Researcher: The target is the [ribosomal protein bS18]-alanine N-acetyltransferase of an unclassified Zixibacteria organism, possibly just one domain of it.

Target sequence: MEVVIERMTESDLDGVVEIEKAVFADPWPKRAFKYDLSSDYSLPLAAKVENSVVGYASVYFVMDEMQIGNIAVAPGFQHRGIGAKMIRYIIDEAKRLKIARIYLEVRQSNENAQKLYLKFGFVISGRRRLYYSNPTEDALIMVKEIS

Starting minibinder: RTEEELKAEIAESFTDFHEARKEILKALDDDDDDDDDDDDDFFRAMEEIVSSFVSRMKEKLSQ

In silico complex, binder last:
Amino acid sequence: MEVVIERMTESDLDGVVEIEKAVFADPWPKRAFKYDLSSDYSLPLAAKVENSVVGYASVYFVMDEMQIGNIAVAPGFQHRGIGAKMIRYIIDEAKRLKIARIYLEVRQSNENAQKLYLKFGFVISGRRRLYYSNPTEDALIMVKEIS
Amino acid sequence: RTEEELKAEIAESFTDFHEARKEILKALDDDDDDDDDDDDDFFRAMEEIVSSFVSRMKEKLSQ
């Protein structure tokens, strides 16, 4: 199975919204993703198999600081390394952009995602109490130093 | 300030930006029946919070 990761385009948006609805209780609407397509502070990514969107990442950066805002894989394609491939792509792009640090937030209960981020060199840097809803839960702040 | 304090401030700035975006999205959910108007209103509101966010980030990083 060949997975291609590239910058998101307008033709990807319907597929991204379908993943968003399938994965999140409070999905972003199409217009929020559309805004990111043309902005200078974002790096919106799509993961594709045979031109079908199977995952996406919403990535933001200002100066040398970057954040992974969201990263998601379609339910039928999970546990196949697609999330890891997107994280590797993001880290490679961060190096090209001279990024000093990548930030993300993750549910305290999401141990699988935390283990994956730890493998890529992210470390727990803080906590935001009661940040998530449905259900209410703390967020862990994880940070990766680049170079 | 310490490196840990800076990282906490930067993480908070990203979070505050996304919370502001979420508030714009909620305000426009009750809006009318025209998708084109919703996109324009959202983009216009987003330009304001993006400009503020970028300025605050640059200020924090210049310290």

Where do they meet?

Modeller: The binder's first helix crosses target strands bearing Tyr60, Gln67, Arg101, Tyr103 and Arg128. Its second runs from the target helix carrying Arg31, Lys34 and Tyr35 toward target Val62 and Met63. None of these binders has been made or assayed, so all structures and outcomes are predictions.

Researcher: What does the first trial, Asp38Trp + Glu47Leu, do to the binder?

Modeller: It scores far below the start. Both original residues sit on the second helix, grazing target Arg31 and Tyr35 respectively. The variant cannot be placed reliably, and such faint contacts don't explain the drop.

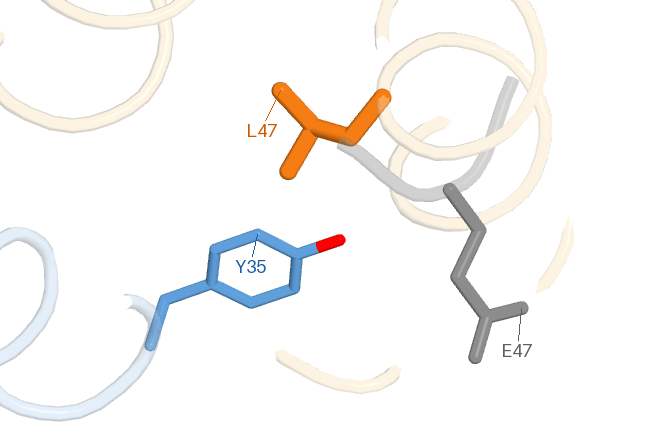
Glu47Leu near target Tyr35, overlaid on the earlier pose, with the old side chain gray, the new one orange and target residues blue. The close-ups each come from a single predicted structure, whose polar contacts are dashed; the text goes by what most predictions agree on, which may be fewer bonds.

Researcher: And Glu3Val + Phe42Ala?

Modeller: That is computed to be strongly unfavorable, with no dependable pose. Valine removes a negative charge near target Glu145, but alanine deletes a ring resting on target Arg31, Ala32 and Tyr35. Lost packing is a plausible cause.

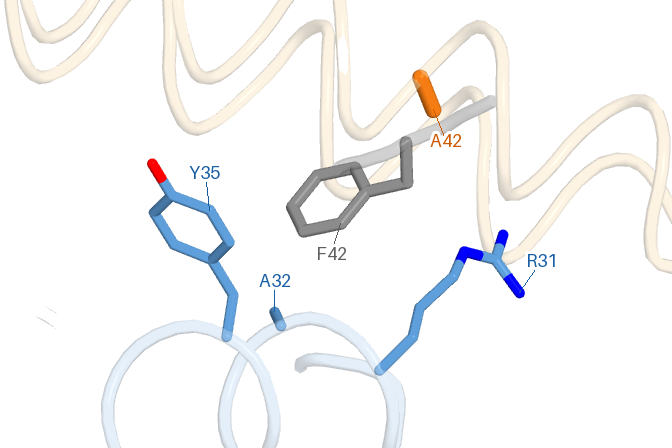
Phe42Ala on the earlier pose, with target Arg31, Ala32 and Tyr35.

Researcher: What about Glu19Phe + Asp38Trp + Phe42Leu?

Modeller: It is far inferior by the score. The tryptophan reaches target Tyr35, but neither binder Phe19 nor Leu42 holds a steady contact. Binder Thr15 also loses its hydrogen bond to target Arg128. Leucine may be a poor stand-in for the broad ring.

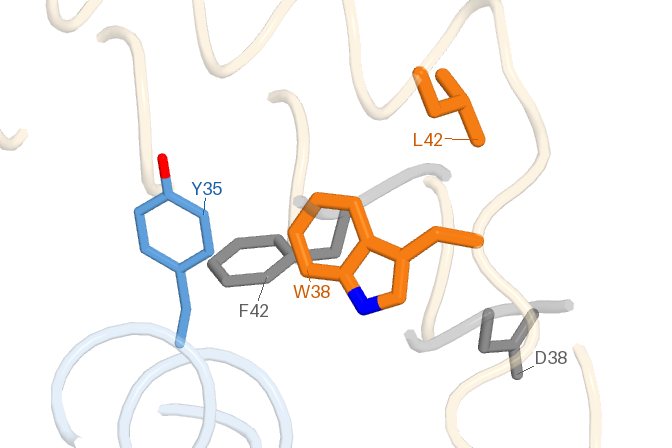
Phe42Leu + Asp38Trp beside target Tyr35, with the old binder overlaid on the new pose.

Researcher: How does Glu12Ile + Phe43Val fare?

Modeller: It scores below the start. Binder position 12 only skims target Arg128 either way. Valine keeps the phenylalanine's contact with target Tyr35 but loses Lys34, probably for lack of reach.

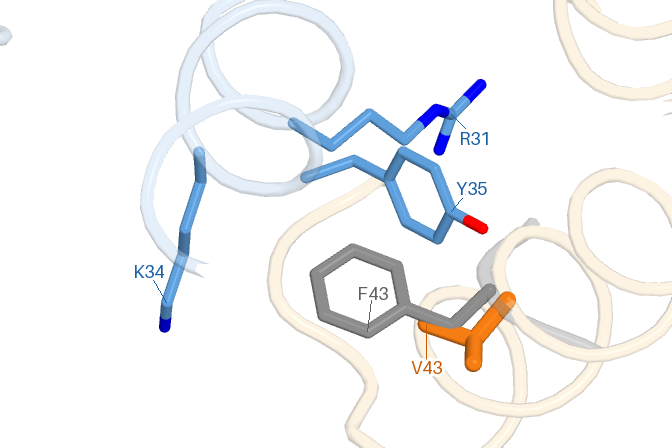
Phe43Val with target Arg31, Lys34 and Tyr35.

Researcher: And His18Ser + Phe43Tyr + Glu47Ile?

Modeller: The set is computed to be very unfavorable, and its placement is uncertain. Binder His18 lies against target Tyr60 and hydrogen-bonds to target Gln67. Serine is probably too short for both jobs, though the two substitutions beside target Tyr35 could also contribute.

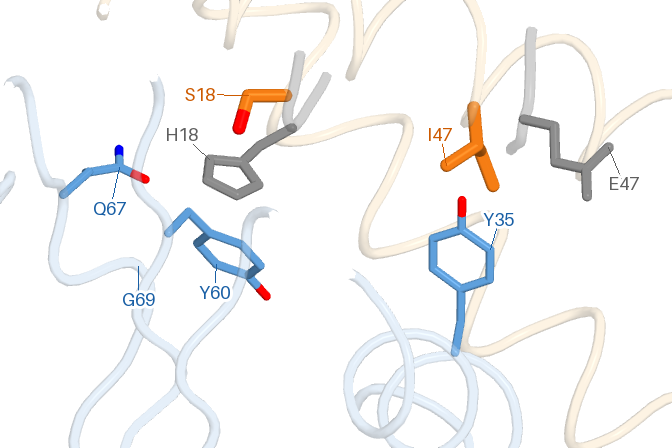
His18Ser + Glu47Ile on the earlier pose, with target Tyr35, Tyr60 and Gln67.

Researcher: What comes of Lys7Arg + Glu12Ile + Glu19Lys?

Modeller: It is inferior to the start by the score. Binder Arg7 keeps the salt bridge to target Glu145 but sits close to target Arg101. Binder Lys19 meets target Tyr131 while approaching target Arg128, and the isoleucine stays peripheral. Repulsion between positive charges may outweigh a new bridge from binder Asp16 to target Arg128.

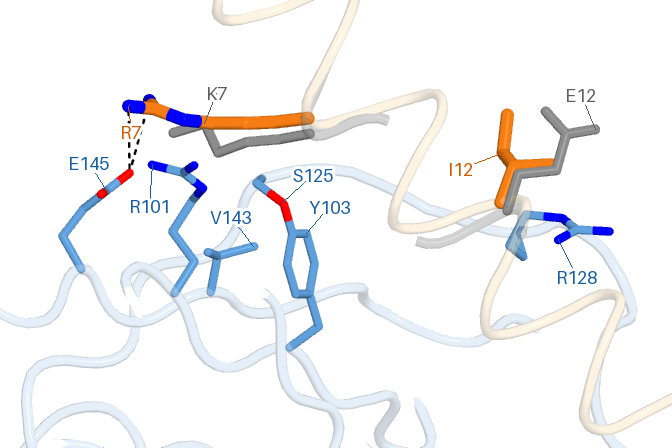
Lys7Arg + Glu12Ile with target Arg101, Arg128 and Glu145.

Researcher: And Leu25Ala + Leu28Met?

Modeller: The pair scores below the start. Late in the first helix, alanine retains contact with target Pro29 but lets go of Ala32. The methionine gains a backbone hydrogen bond with target Arg31, apparently too little compensation.

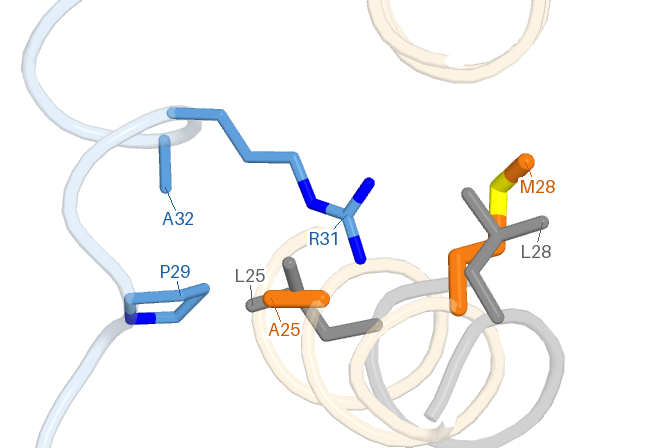
Leu25Ala + Leu28Met with target Pro29, Arg31 and Ala32.

Researcher: What about Lys7Ile + Asp39Glu?

Modeller: It scores above the start and becomes the best design so far. Isoleucine gives up the salt bridge to target Glu145 but still lies against target Arg101, which now pairs with binder Glu3. The longer glutamate keeps the bridge to target Lys34 and adds packing there and against target Arg31. Less positive charge by Arg101, greater reach, or both may help.

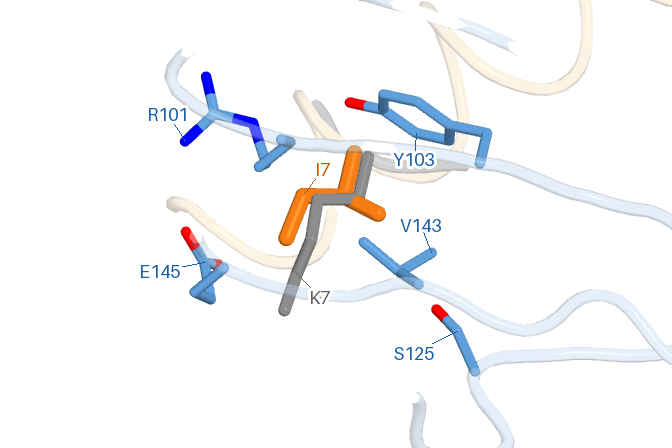
Lys7Ile with target Arg101, Tyr103 and Glu145.

Researcher: With those carried forward, how does Arg21Glu + Asp38Phe + Phe43Met do?

Modeller: It is computed to be strongly unfavorable. Reversing binder Arg21's charge replaces a salt bridge to target Asp36 with likely repulsion, and its hydrogen bond to target Tyr60 disappears. The new phenylalanine meets target Arg31, while the methionine fails to keep contact with target Lys34.

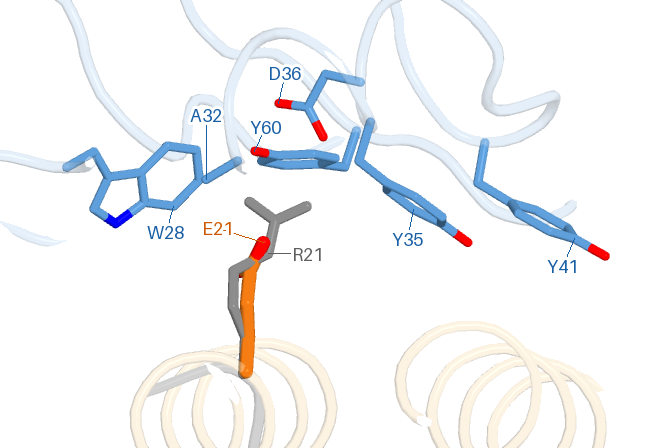
Arg21Glu with target Trp28, Asp36 and Tyr60.

Researcher: And Ala11Ser + Glu47Asp + Val50Leu?

Modeller: This is superior by the score, so all three join the best design so far. Serine preserves packing against target Tyr103 and Ile141 and adds a hydrogen bond to target Arg128. Aspartate trades packing against target Tyr35 for hydrogen bonding with it, partly through backbone. Leucine, like valine, touches target Tyr35 and Tyr41. The new polar contacts may explain the gain, although binder Thr15 loses its bond to target Glu105 and no substitution is tried alone.

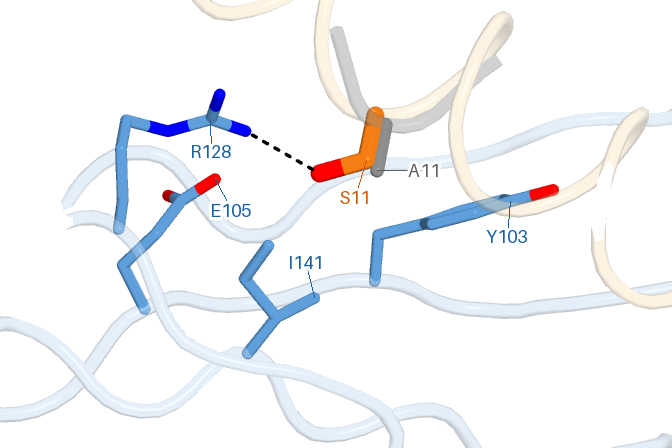
Ala11Ser with target Tyr103, Glu105, Arg128 and Ile141.

Researcher: What does Leu6Phe + Leu28Phe do from there?

Modeller: It scores about level, and neither is kept. Binder Phe6 gains contact with target Glu65 and Arg101 as binder Ile7 loses that arginine, perhaps an even exchange. Binder position 28 still only brushes target Arg31.

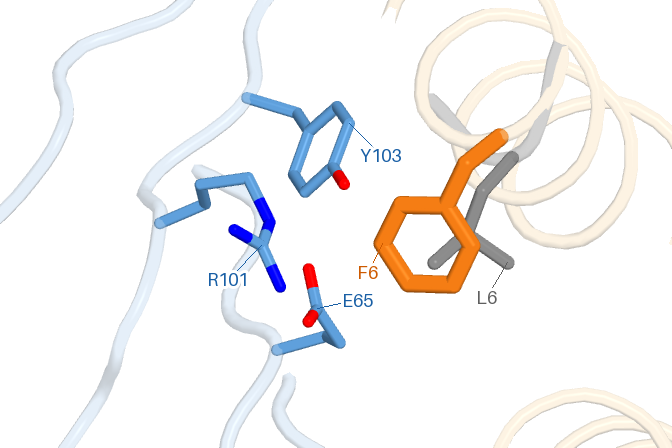
Leu6Phe with target Glu65, Arg101 and Tyr103.

Researcher: And Asp38Arg + Leu61Met?

Modeller: The pair is computed to be roughly neutral and is left behind. Binder position 38 hardly meets target Arg31 with either charge. Near the binder's end, methionine covers target Met63 and Glu65 much as leucine does.

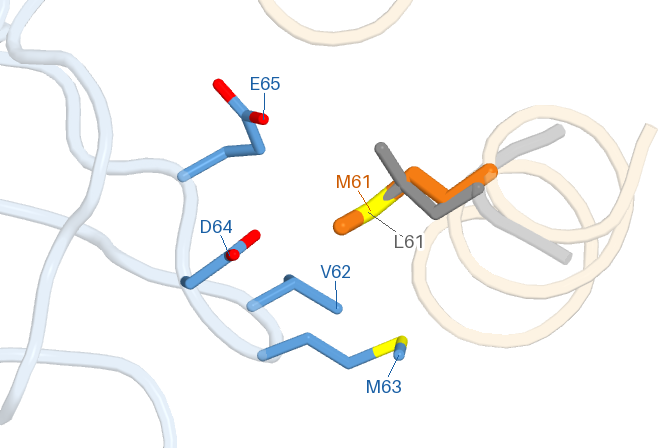
Leu61Met with target Met63 and Glu65.

Researcher: How about Met46Leu + Asp47Arg?

Modeller: It scores far below the best design so far. Leucine still rests on target Tyr35, but arginine forfeits the aspartate's hydrogen bonding there, which may be the main cost. Farther off, binder Arg21 loses target Trp28 and Tyr60, though it gains a bridge to target Asp36.

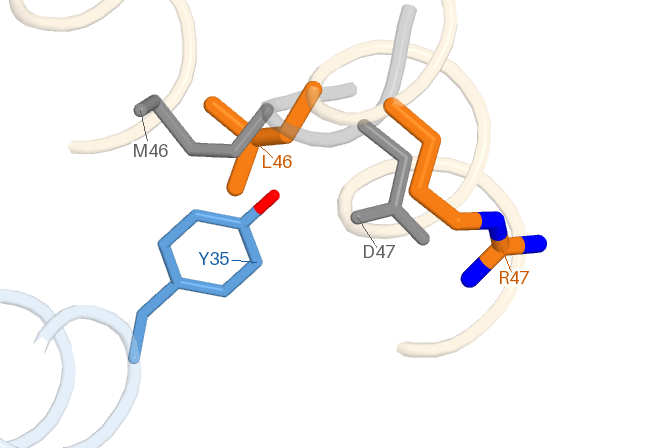
Met46Leu + Asp47Arg with target Tyr35.

Researcher: And Thr15Phe + Met46Arg?

Modeller: By the score it is far inferior, and no trustworthy pose emerges. Phenylalanine lacks the threonine's hydroxyl for bonding to target Arg128, and arginine puts charge where methionine lies against target Tyr35. Either could be responsible.

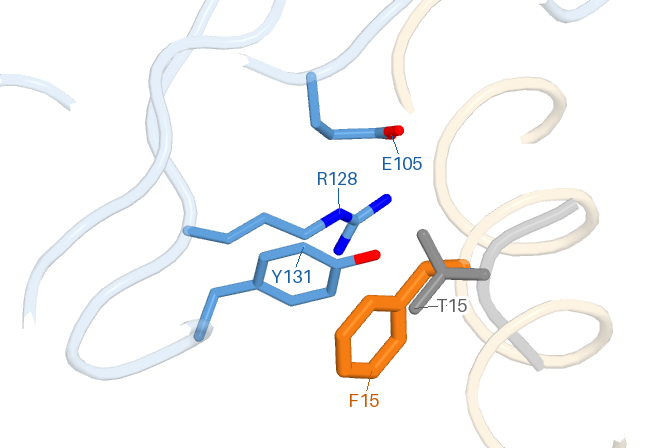
Thr15Phe with target Glu105, Arg128 and Tyr131.

Researcher: What happens with Phe42Trp + Asp47Ile?

Modeller: It is computed to be highly unfavorable, leaving the new contacts uncertain. Tryptophan may be too bulky beside target Arg31 and Ala32, and isoleucine's side chain cannot hydrogen-bond to target Tyr35.

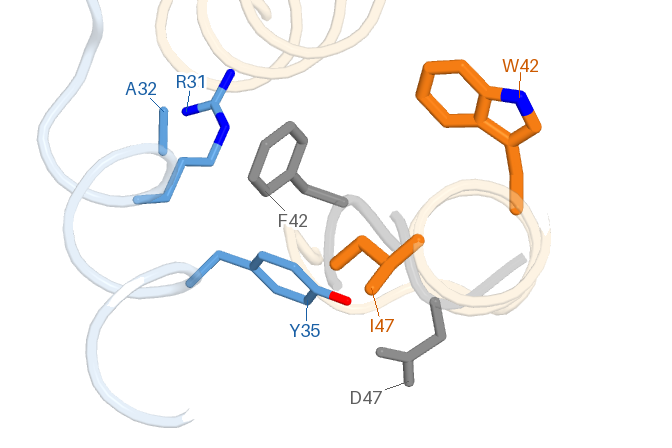
Phe42Trp + Asp47Ile on the earlier pose, with target Arg31, Ala32 and Tyr35.

Researcher: And Asp29Gln + Val54Met + Met57Tyr?

Modeller: That scores far below the best design so far, without a reliable placement. Binder Asp29 has no stable contact to lose at this stage. Binder Val54 sits against target Tyr41 and Val62, and binder Met57 against target Val62 and Glu65, so larger replacements might crowd that patch.

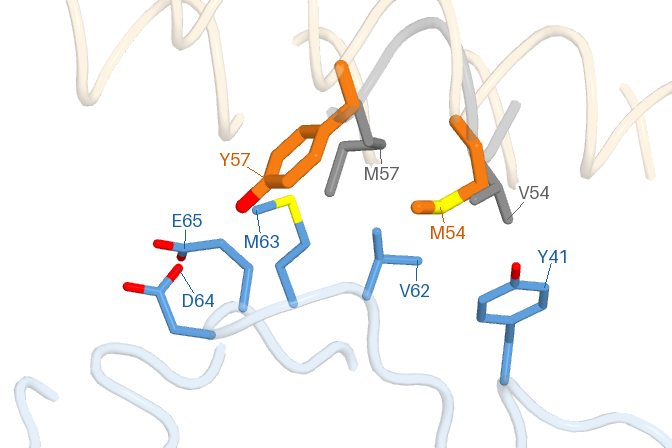
Met57Tyr + Val54Met with target Tyr41, Val62 and Glu65.

Researcher: Which design is best overall?

Modeller: The one carrying Lys7Ile + Ala11Ser + Asp39Glu + Glu47Asp + Val50Leu. It scores far above the start, with a confidently predicted interface.

Final sequence: RTEEELIAEISESFTDFHEARKEILKALDDDDDDDDDDEDDFFRAMDEILSSFVSRMKEKLSQ

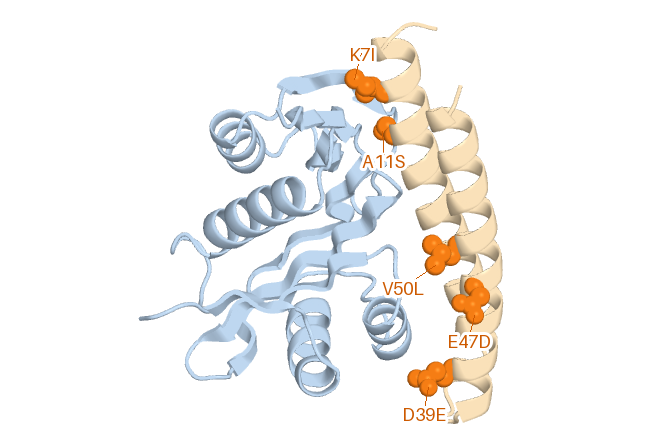
The final complex, with the target pale blue, the binder pale orange and side chains that differ from the start as orange spheres.

Researcher: So what does this target want from a binder?

Modeller: On the binder's first helix, the predictions favor uncharged Ile7 beside target Arg101, small hydroxyl-bearing Ser11 and Thr15 at target Arg128, and Leu25 over target Pro29. Binder His18 and Arg21 combine packing with hydrogen bonding around target Trp28, Tyr60 and Gln67. Binder Phe14 also lies against that surface, but is never varied.

On the second helix, they favor acidic Glu39 at target Lys34, phenylalanines at 42 and 43 against the target helix, and nonpolar Met46 and Leu50 with hydrogen-bonding Asp47 around target Tyr35. Binder Val54 and Met57 provide nonpolar cover for target Val62.

They disfavor added positive charge near target Arg101 or Arg128, an acid facing target Asp36, smaller side chains at binder positions 18, 25, 42 and 43, extra bulk at 15, 42, 54 and 57, and a nonpolar or basic residue at 47. Every trial combines substitutions, so each single-position preference remains an inference.